Researcher: How does a small protein grip a helical surface where acidic and basic side chains mingle with a few nonpolar ones? Burying a charge costs hydration, so it usually needs a partner. Our target is the transcriptional regulator MntR from Verrucomicrobiota, and the design is a 92-residue minibinder.

The target sequence: MPRSAPRKKTAVAKAKTPRAAKAGPAKHSAAREDYLECISQLIGSKGYARAVDIAATLDIAQASVTNMTQRLATEGLLKYEKYRGVTLTTDGAKLAADIIQRHEILTRLLRHFGIDEHTIYRDVEGMEHHVSRQALRGFNALTDELDANPDLVKRVRAAMV

The starting binder: MDVLEVLRKFKRFLKEQKPERRRKFRPLFEVLDDVERNGRVSDRQLEELDRLIREIERQVAGSFRREEWYQWRYFKDEIELELRRRERRRRR

This is the structural model for those sequences.
Amino acid sequence: MPRSAPRKKTAVAKAKTPRAAKAGPAKHSAAREDYLECISQLIGSKGYARAVDIAATLDIAQASVTNMTQRLATEGLLKYEKYRGVTLTTDGAKLAADIIQRHEILTRLLRHFGIDEHTIYRDVEGMEHHVSRQALRGFNALTDELDANPDLVKRVRAAMV
Amino acid sequence: MDVLEVLRKFKRFLKEQKPERRRKFRPLFEVLDDVERNGRVSDRQLEELDRLIREIERQVAGSFRREEWYQWRYFKDEIELELRRRERRRRR
Repeated sequence: MPRSAPRKKTAVAKAKTPRAAKAGPAKHSAAREDYLECISQLIGSKGYARAVDIAATLDIAQASVTNMTQRLATEGLLKYEKYRGVTLTTDGAKLAADIIQRHEILTRLLRHFGIDEHTIYRDVEGMEHHVSRQALRGFNALTDELDANPDLVKRVRAAMV
Repeated sequence: MDVLEVLRKFKRFLKEQKPERRRKFRPLFEVLDDVERNGRVSDRQLEELDRLIREIERQVAGSFRREEWYQWRYFKDEIELELRRRERRRRR
């Protein structure tokens, strides 16, 4: 019977893993979410998503696209298709839909404030990866009320000093 | 937002694009310029804009950066919504 070596292996695994390497819901989530969103939009617009199109959309190097798409494929979120570039798996498509919905709800909300479109885009990009599903439901409900009530929008805007 | 204001902003967005991309928008400008001159947009013109947007999107989707893509999508969606509103009014 081989004995497990008690020791540093367990402690080393935890102690040797840098916080940055293991941390990062933001690192893990935000970059992945942006790729999945981009791929979903390209497929919806063109029927396919190629690395050159992804790179142009995200304004990044194609080498970065290749590296990330390989990682996403390994994680079961996308797959390579001959002649078409990449497609999303069922899991990848679900995540992309959630990200797109989040972006849309936050954008609709901020647009009621009369803020310019560039500022809205920048602010939504800064917040969308960090909004919980519970908070998003609240924002969606609030946005629906603002959509239905122009007088409420007017009062909100007047209160924005 | 009034559909005419949406179309005016759409025209402005299109004019701000790179020259090579603007050439692909020529059919859109033809409709939008006519709408602006007349001060109103017909159902037929909205249907034409919707068709043209879908056709052109296939050509330019890979050249938009994300912010430009979201602006394009906003205008596309607003035109579709107005078409649906007008269709509902006609079916009554």

Modeller: All structures here are computed, so every effect on binding is a prediction, not a measurement.

Researcher: The first trial pairs p.Arg66Tyr with p.Tyr74Phe in binder helix 4. Arg66 forms salt bridges with the target's Asp34, Glu37, Glu125 and Glu128, while Tyr74 rests against target Arg111. What happens?

Modeller: The pair is predicted to impair binding, and no reliable pose emerges. Removing a positive charge from that acidic cluster is a plausible cause, though the replacements cannot be separated.

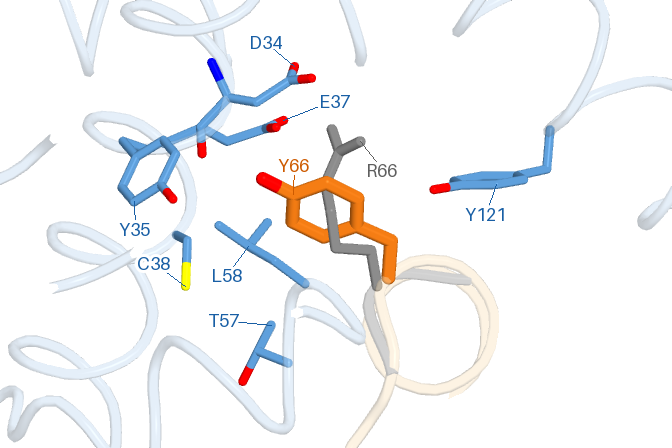
Binder p.Arg66Tyr, overlaid on the earlier pose near Asp34, Glu37 and Tyr121, with the old side chain gray, the new one orange and target residues blue. These views use one predicted model apiece and draw its polar contacts as dashes; the text goes by what most predictions agree on, which may be fewer bonds.

Researcher: What about p.Arg58Lys, p.Ala61Gln and p.Gly62Asn? Binder Arg58, in helix 3, grazes target Ser45 and Lys46. In the following loop, Ala61 packs against Lys46 and Gly62 skims Asp53 and Thr57.

Modeller: They are predicted to impair binding, leaving the placement uncertain. The loop may lack room for larger residues, or depend on glycine's flexibility.

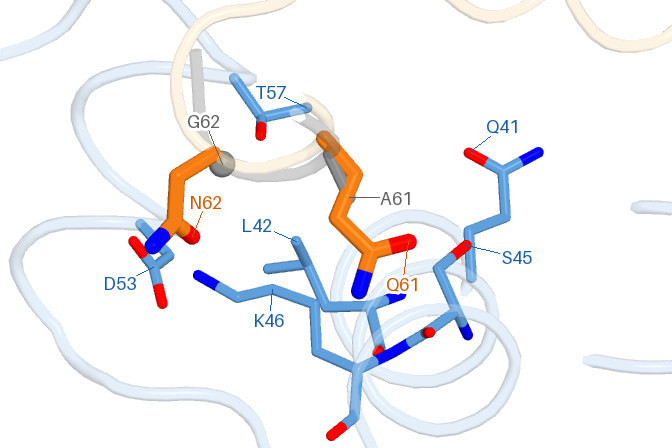
Binder p.Ala61Gln and p.Gly62Asn, overlaid on the earlier pose near target Ser45, Lys46 and Asp53.

Researcher: Take p.Ala61Val, p.Glu67Lys and p.Tyr70Asp. Binder Ala61 touches Lys46. In helix 4, Glu67 hydrogen-bonds to target His118, and Tyr70 to Glu37 and Gln41, its ring meeting His103 and Tyr121.

Modeller: This trial is also predicted to impair binding, with no dependable pose. Aspartate would put a negative charge near Glu37 and lysine cannot accept a hydrogen bond, but neither is singled out.

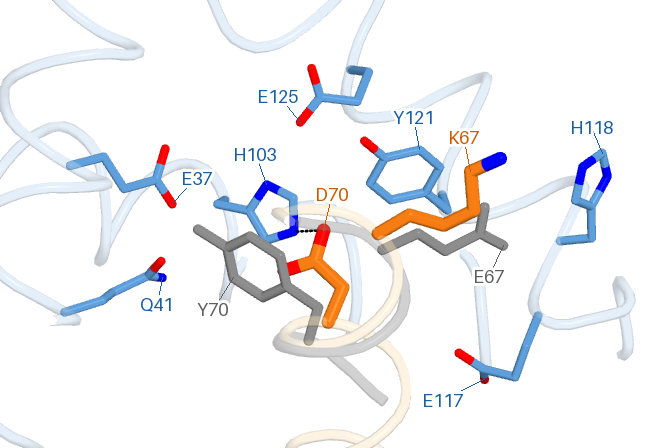
Binder p.Tyr70Asp and p.Glu67Lys with target Glu37, Gln41, His118 and Tyr121.

Researcher: And p.Glu57Asp, p.Arg66Lys and p.Tyr74Ser? Binder Glu57, in helix 3, hydrogen-bonds to target Ser45, Arg66 occupies the acidic cluster, and Tyr74 lies against Arg111.

Modeller: Together they are predicted to improve binding, and all carry forward as the current lead. Asp57 keeps the Ser45 bond, Lys66 pairs with Asp34 and Glu125, and Ser74 hydrogen-bonds to Arg111. The pose shifts, bringing binder Glu5 to target Arg157 and binder Lys9 to Ile115 and Glu117. Shorter side chains may let helix 1 settle against the target.

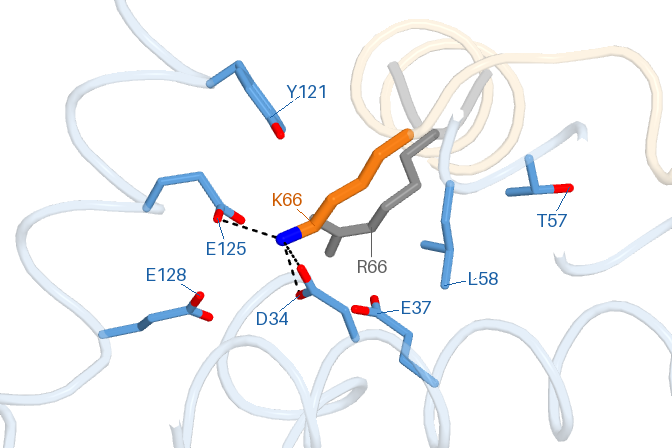
Binder p.Arg66Lys among target Asp34, Glu37, Glu125 and Glu128.

Researcher: Next come p.Lys9Leu, p.Arg65Met and p.Tyr70His. Binder Lys9 bonds to the target's Ile115 backbone and pairs with Glu117. Loop residue Arg65 touches Asp59, and Tyr70 now meets His103, Thr107 and Tyr121.

Modeller: The combination is predicted to impair binding severely, and no credible pose remains. It removes positive charges beside target carboxylates and shrinks a packed ring, any of which could matter.

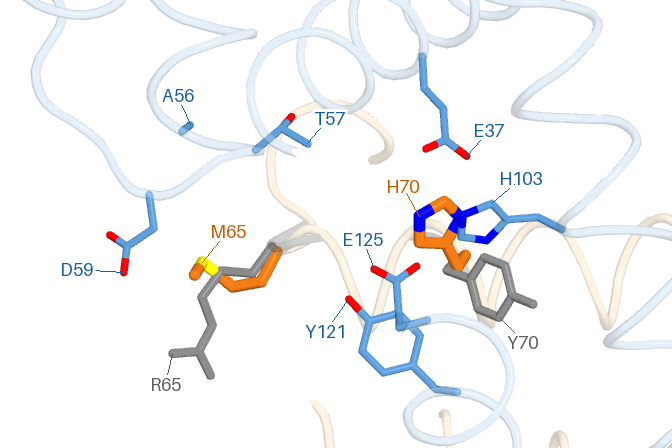
Binder p.Tyr70His and p.Arg65Met, overlaid on the earlier pose near target Asp59, His103 and Tyr121.

Researcher: How does p.Glu67Tyr fare alone? The binder's glutamate hydrogen-bonds to target His118 and lies against Tyr121.

Modeller: It is predicted to impair binding. The ring packs against both residues, but the His118 hydrogen bond disappears, and the shifted pose loses helix 1 contacts with Arg157, Ile115 and Glu117. Extra packing apparently does not compensate.

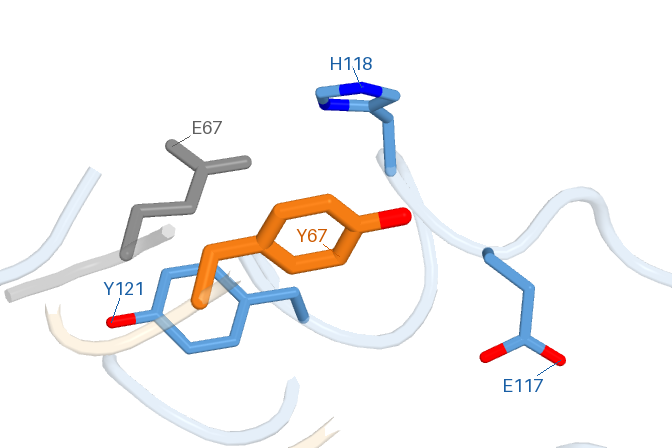
Binder p.Glu67Tyr beside target Glu117, His118 and Tyr121.

Researcher: At the binder's amino terminus, Met1 leans on target Arg111. What does p.Met1Asp do?

Modeller: The replacement is predicted to impair binding. Despite its complementary charge, Asp1 finds no lasting partner, and the same helix 1 contacts vanish. Methionine's packing may help hold this end in place.

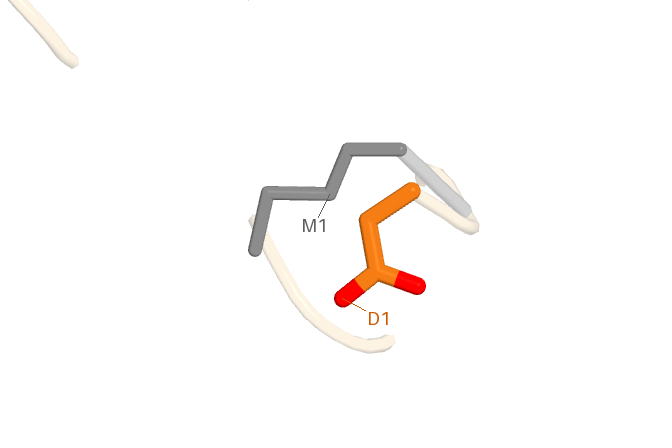
Binder p.Met1Asp, with the old binder overlaid on the new pose and no target residue close enough to draw.

Researcher: Consider p.Gln71Ile in helix 4, where the binder's glutamine only brushes target Glu117 and His118.

Modeller: This is predicted to improve binding and joins the current lead. Ile71 packs against both residues, while binder Glu16 gains a hydrogen bond to His118 and Tyr70 moves from Thr107 toward Glu37. Even charged side chains have carbon surfaces, which isoleucine probably covers better than glutamine.

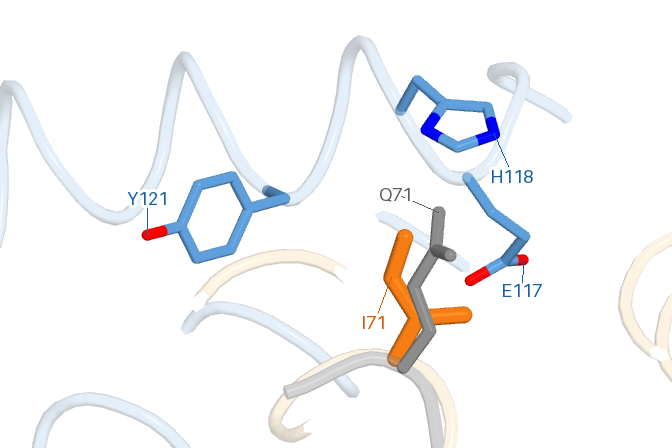
Binder p.Gln71Ile beside target Glu117, His118 and Tyr121.

Researcher: What of p.Arg65Lys? The binder's arginine now forms a salt bridge with target Asp59.

Modeller: Predicted binding is essentially unchanged, so the current lead stays. Lysine keeps the salt bridge and the packing, suggesting that either positive side chain serves.

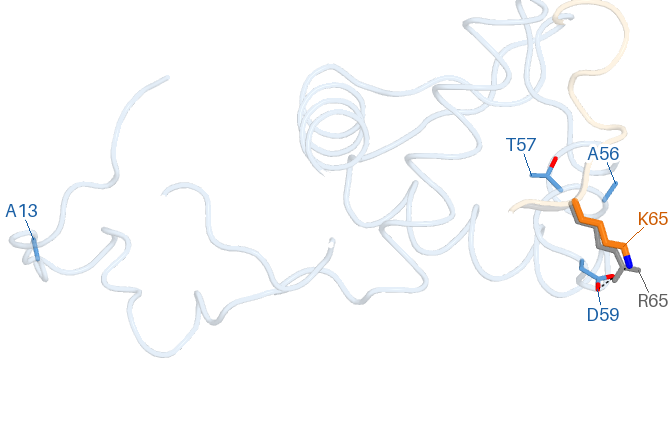
Binder p.Arg65Lys near target Ala56, Thr57 and Asp59.

Researcher: Then there are p.Ala61Pro, p.Arg65Gln and p.Arg85Gln. The backbone of binder Ala61 hydrogen-bonds to target Lys46, Arg65 pairs with Asp59, and Arg85, in helix 4, pairs with Asp147.

Modeller: The set is predicted to impair binding. Pro61 merely grazes Ser45, neither glutamine holds a contact, and binder Asp57 loses its Ser45 bond. Proline may distort the loop, but the lost salt bridges are suspects too.

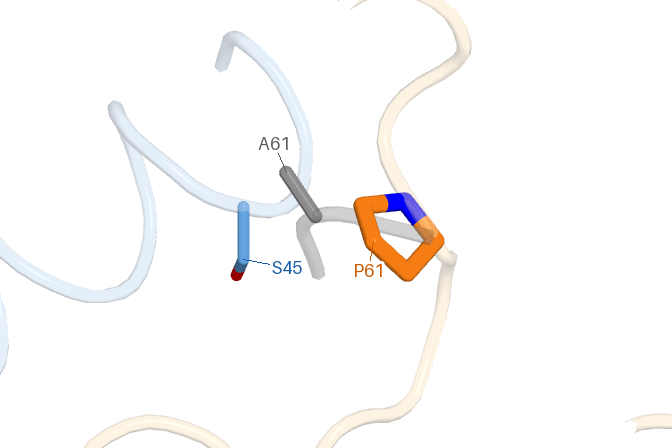
Binder p.Ala61Pro near target Ser45, with the old binder overlaid on the new pose.

Researcher: How about p.Arg73Trp with p.Phe75Trp? In binder helix 4, Arg73 packs against target Gln41 and Phe75 against Glu117.

Modeller: These are predicted to impair binding sharply, with no trustworthy pose. One or both indole rings may be too bulky for the space.

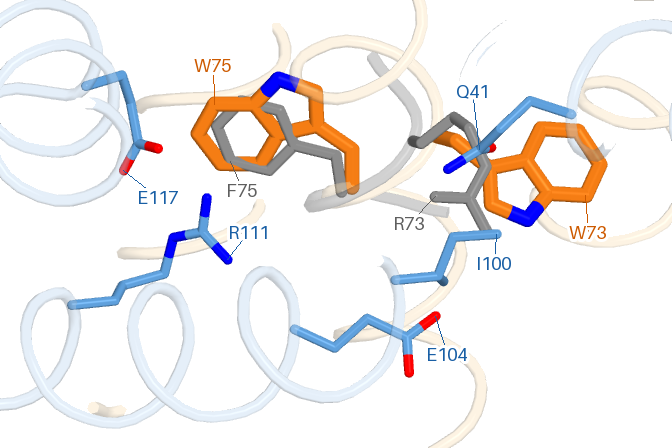
Binder p.Arg73Trp and p.Phe75Trp, overlaid on the earlier pose near target Gln41, Arg111 and Glu117.

Researcher: And p.Lys9Glu with p.Asp57Asn? Binder Lys9 engages the target's Ile115 backbone and Glu117, and Asp57 bonds to Ser45.

Modeller: The pair is predicted to impair binding greatly. Glu9 only skims Asp116, Asn57 hardly reaches Ser45, and binder Ala61 loses its bond to Lys46. Repulsion from Asp116 and Glu117 seems likely, although asparagine may also be a poorer partner for serine.

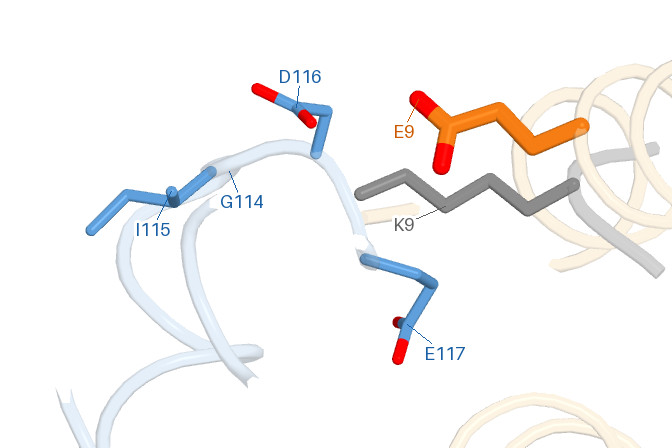
Binder p.Lys9Glu beside target Ile115, Asp116 and Glu117.

Researcher: Binder Leu81, in helix 4, makes only glancing contact with target Arg108 and Asp147. What follows from p.Leu81Arg?

Modeller: It is predicted to improve binding and enters the current lead. Arg81 packs against Arg108 despite their like charges, while binder Arg85 loses Asp147. Arginines can stack, but these contacts do not readily explain the gain.

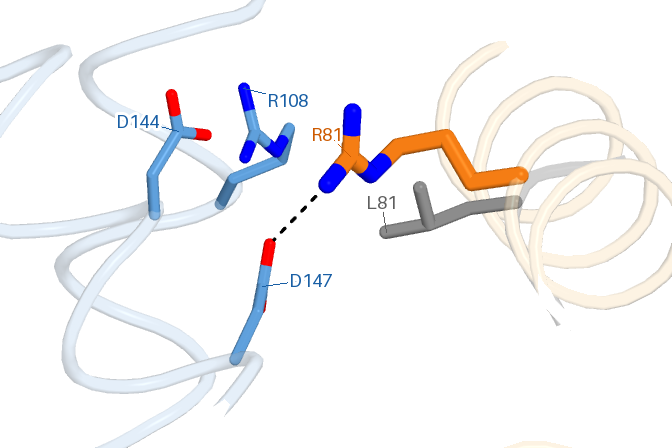
Binder p.Leu81Arg near target Arg108, Asp144 and Asp147.

Researcher: What about p.Glu67Thr? That binder glutamate still bonds to target His118 and touches Tyr121.

Modeller: Threonine is predicted to impair binding drastically, leaving no convincing pose. It is short and poorly suited to helices. Taken with the lysine and tyrosine variants, this suggests a need for glutamate's reach and carboxylate.

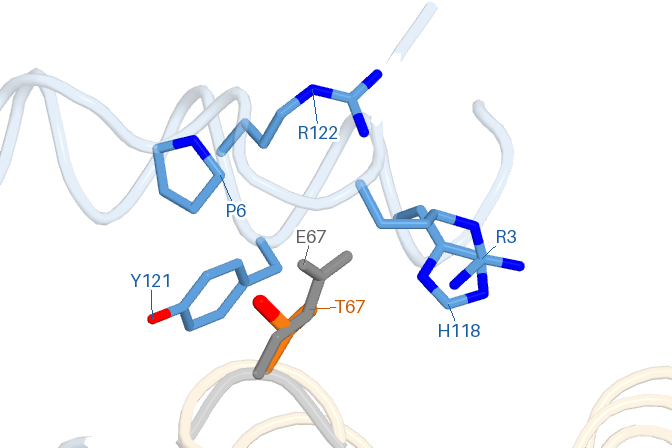
Binder p.Glu67Thr, overlaid on the earlier pose near target His118, Tyr121 and Arg122.

Researcher: Take p.Lys9Arg, p.Phe64Met and p.Arg65Lys together. Binder Lys9 holds target Ile115 and Glu117, loop residue Phe64 brushes Ala56 and Thr57, and Arg65 pairs with Asp59.

Modeller: The trio is predicted to improve binding and becomes the current lead. Arg9 keeps lysine's partners and adds packing against the like-charged Arg111, and the binder's Met1 backbone bonds to Asp147. Met64 and Lys65 behave much as their predecessors do. Arg9 is therefore a plausible contributor, though it is not tested alone.

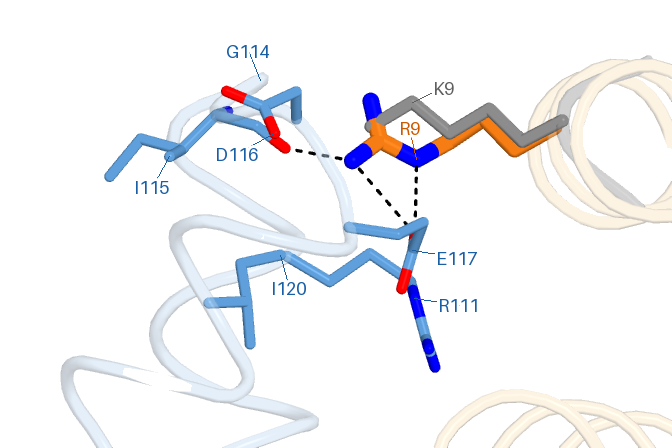
Binder p.Lys9Arg among target Arg111, Ile115 and Glu117.

Researcher: And p.Lys11Arg with p.Arg73Leu? Binder Lys11, in helix 1, has no persistent target contact. Arg73 now hydrogen-bonds to target Gln41 and Ser45 and packs against Gln41.

Modeller: They are predicted to improve binding, and both are kept. Arg11 stays clear of the target. Leu73 gives up the hydrogen bonds but retains the packing, while binder Tyr70 leaves His103, settles against Gln41 and bonds to the Cys38 backbone. Leucine, more compact than arginine or tryptophan, may make room for this, but Arg11 could contribute indirectly.

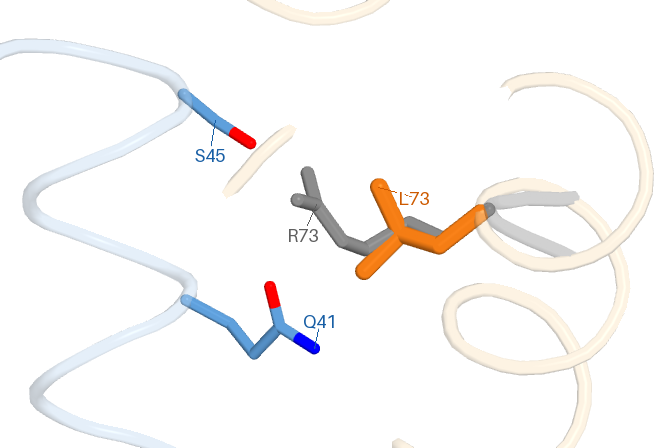
Binder p.Arg73Leu beside target Gln41 and Ser45.

Researcher: Which design comes out best overall?

Modeller: That last one, which is predicted to improve binding greatly over the start and has a confidently modelled interface.

Its sequence: MDVLEVLRRFRRFLKEQKPERRRKFRPLFEVLDDVERNGRVSDRQLEELDRLIREIDRQVAGSMKKEEWYIWLSFKDEIERELRRRERRRRR

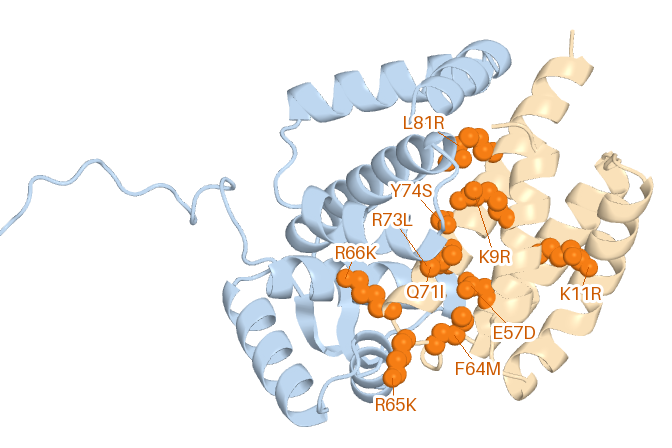
The final complex, with the target pale blue, the binder pale orange and side chains that differ from the start as orange spheres.

Researcher: So what does this target want from a binder?

Modeller: The predictions favor positive side chains at binder position 66, facing Asp34 and Glu125, at 65, facing Asp59, and at 9, facing Glu117 and the Ile115 backbone. They favor carboxylates at 67 for His118 and at 57 for Ser45. Packing comes from Trp69, Tyr70 and Leu73 around target Gln41, Ile71 against Glu117 and His118, and Met1 and Phe75 against Arg111, which also bonds to binder Ser74. Arginine is favored at 81, for unclear reasons.

The clearest things to avoid are replacing Glu67 and making position 1 acidic. From combined replacements, and so less certainly, the predictions also disfavor losing the positive charges at 9 and 66, shrinking Tyr70, enlarging the loop residues at 61 and 62, and putting tryptophans at 73 and 75.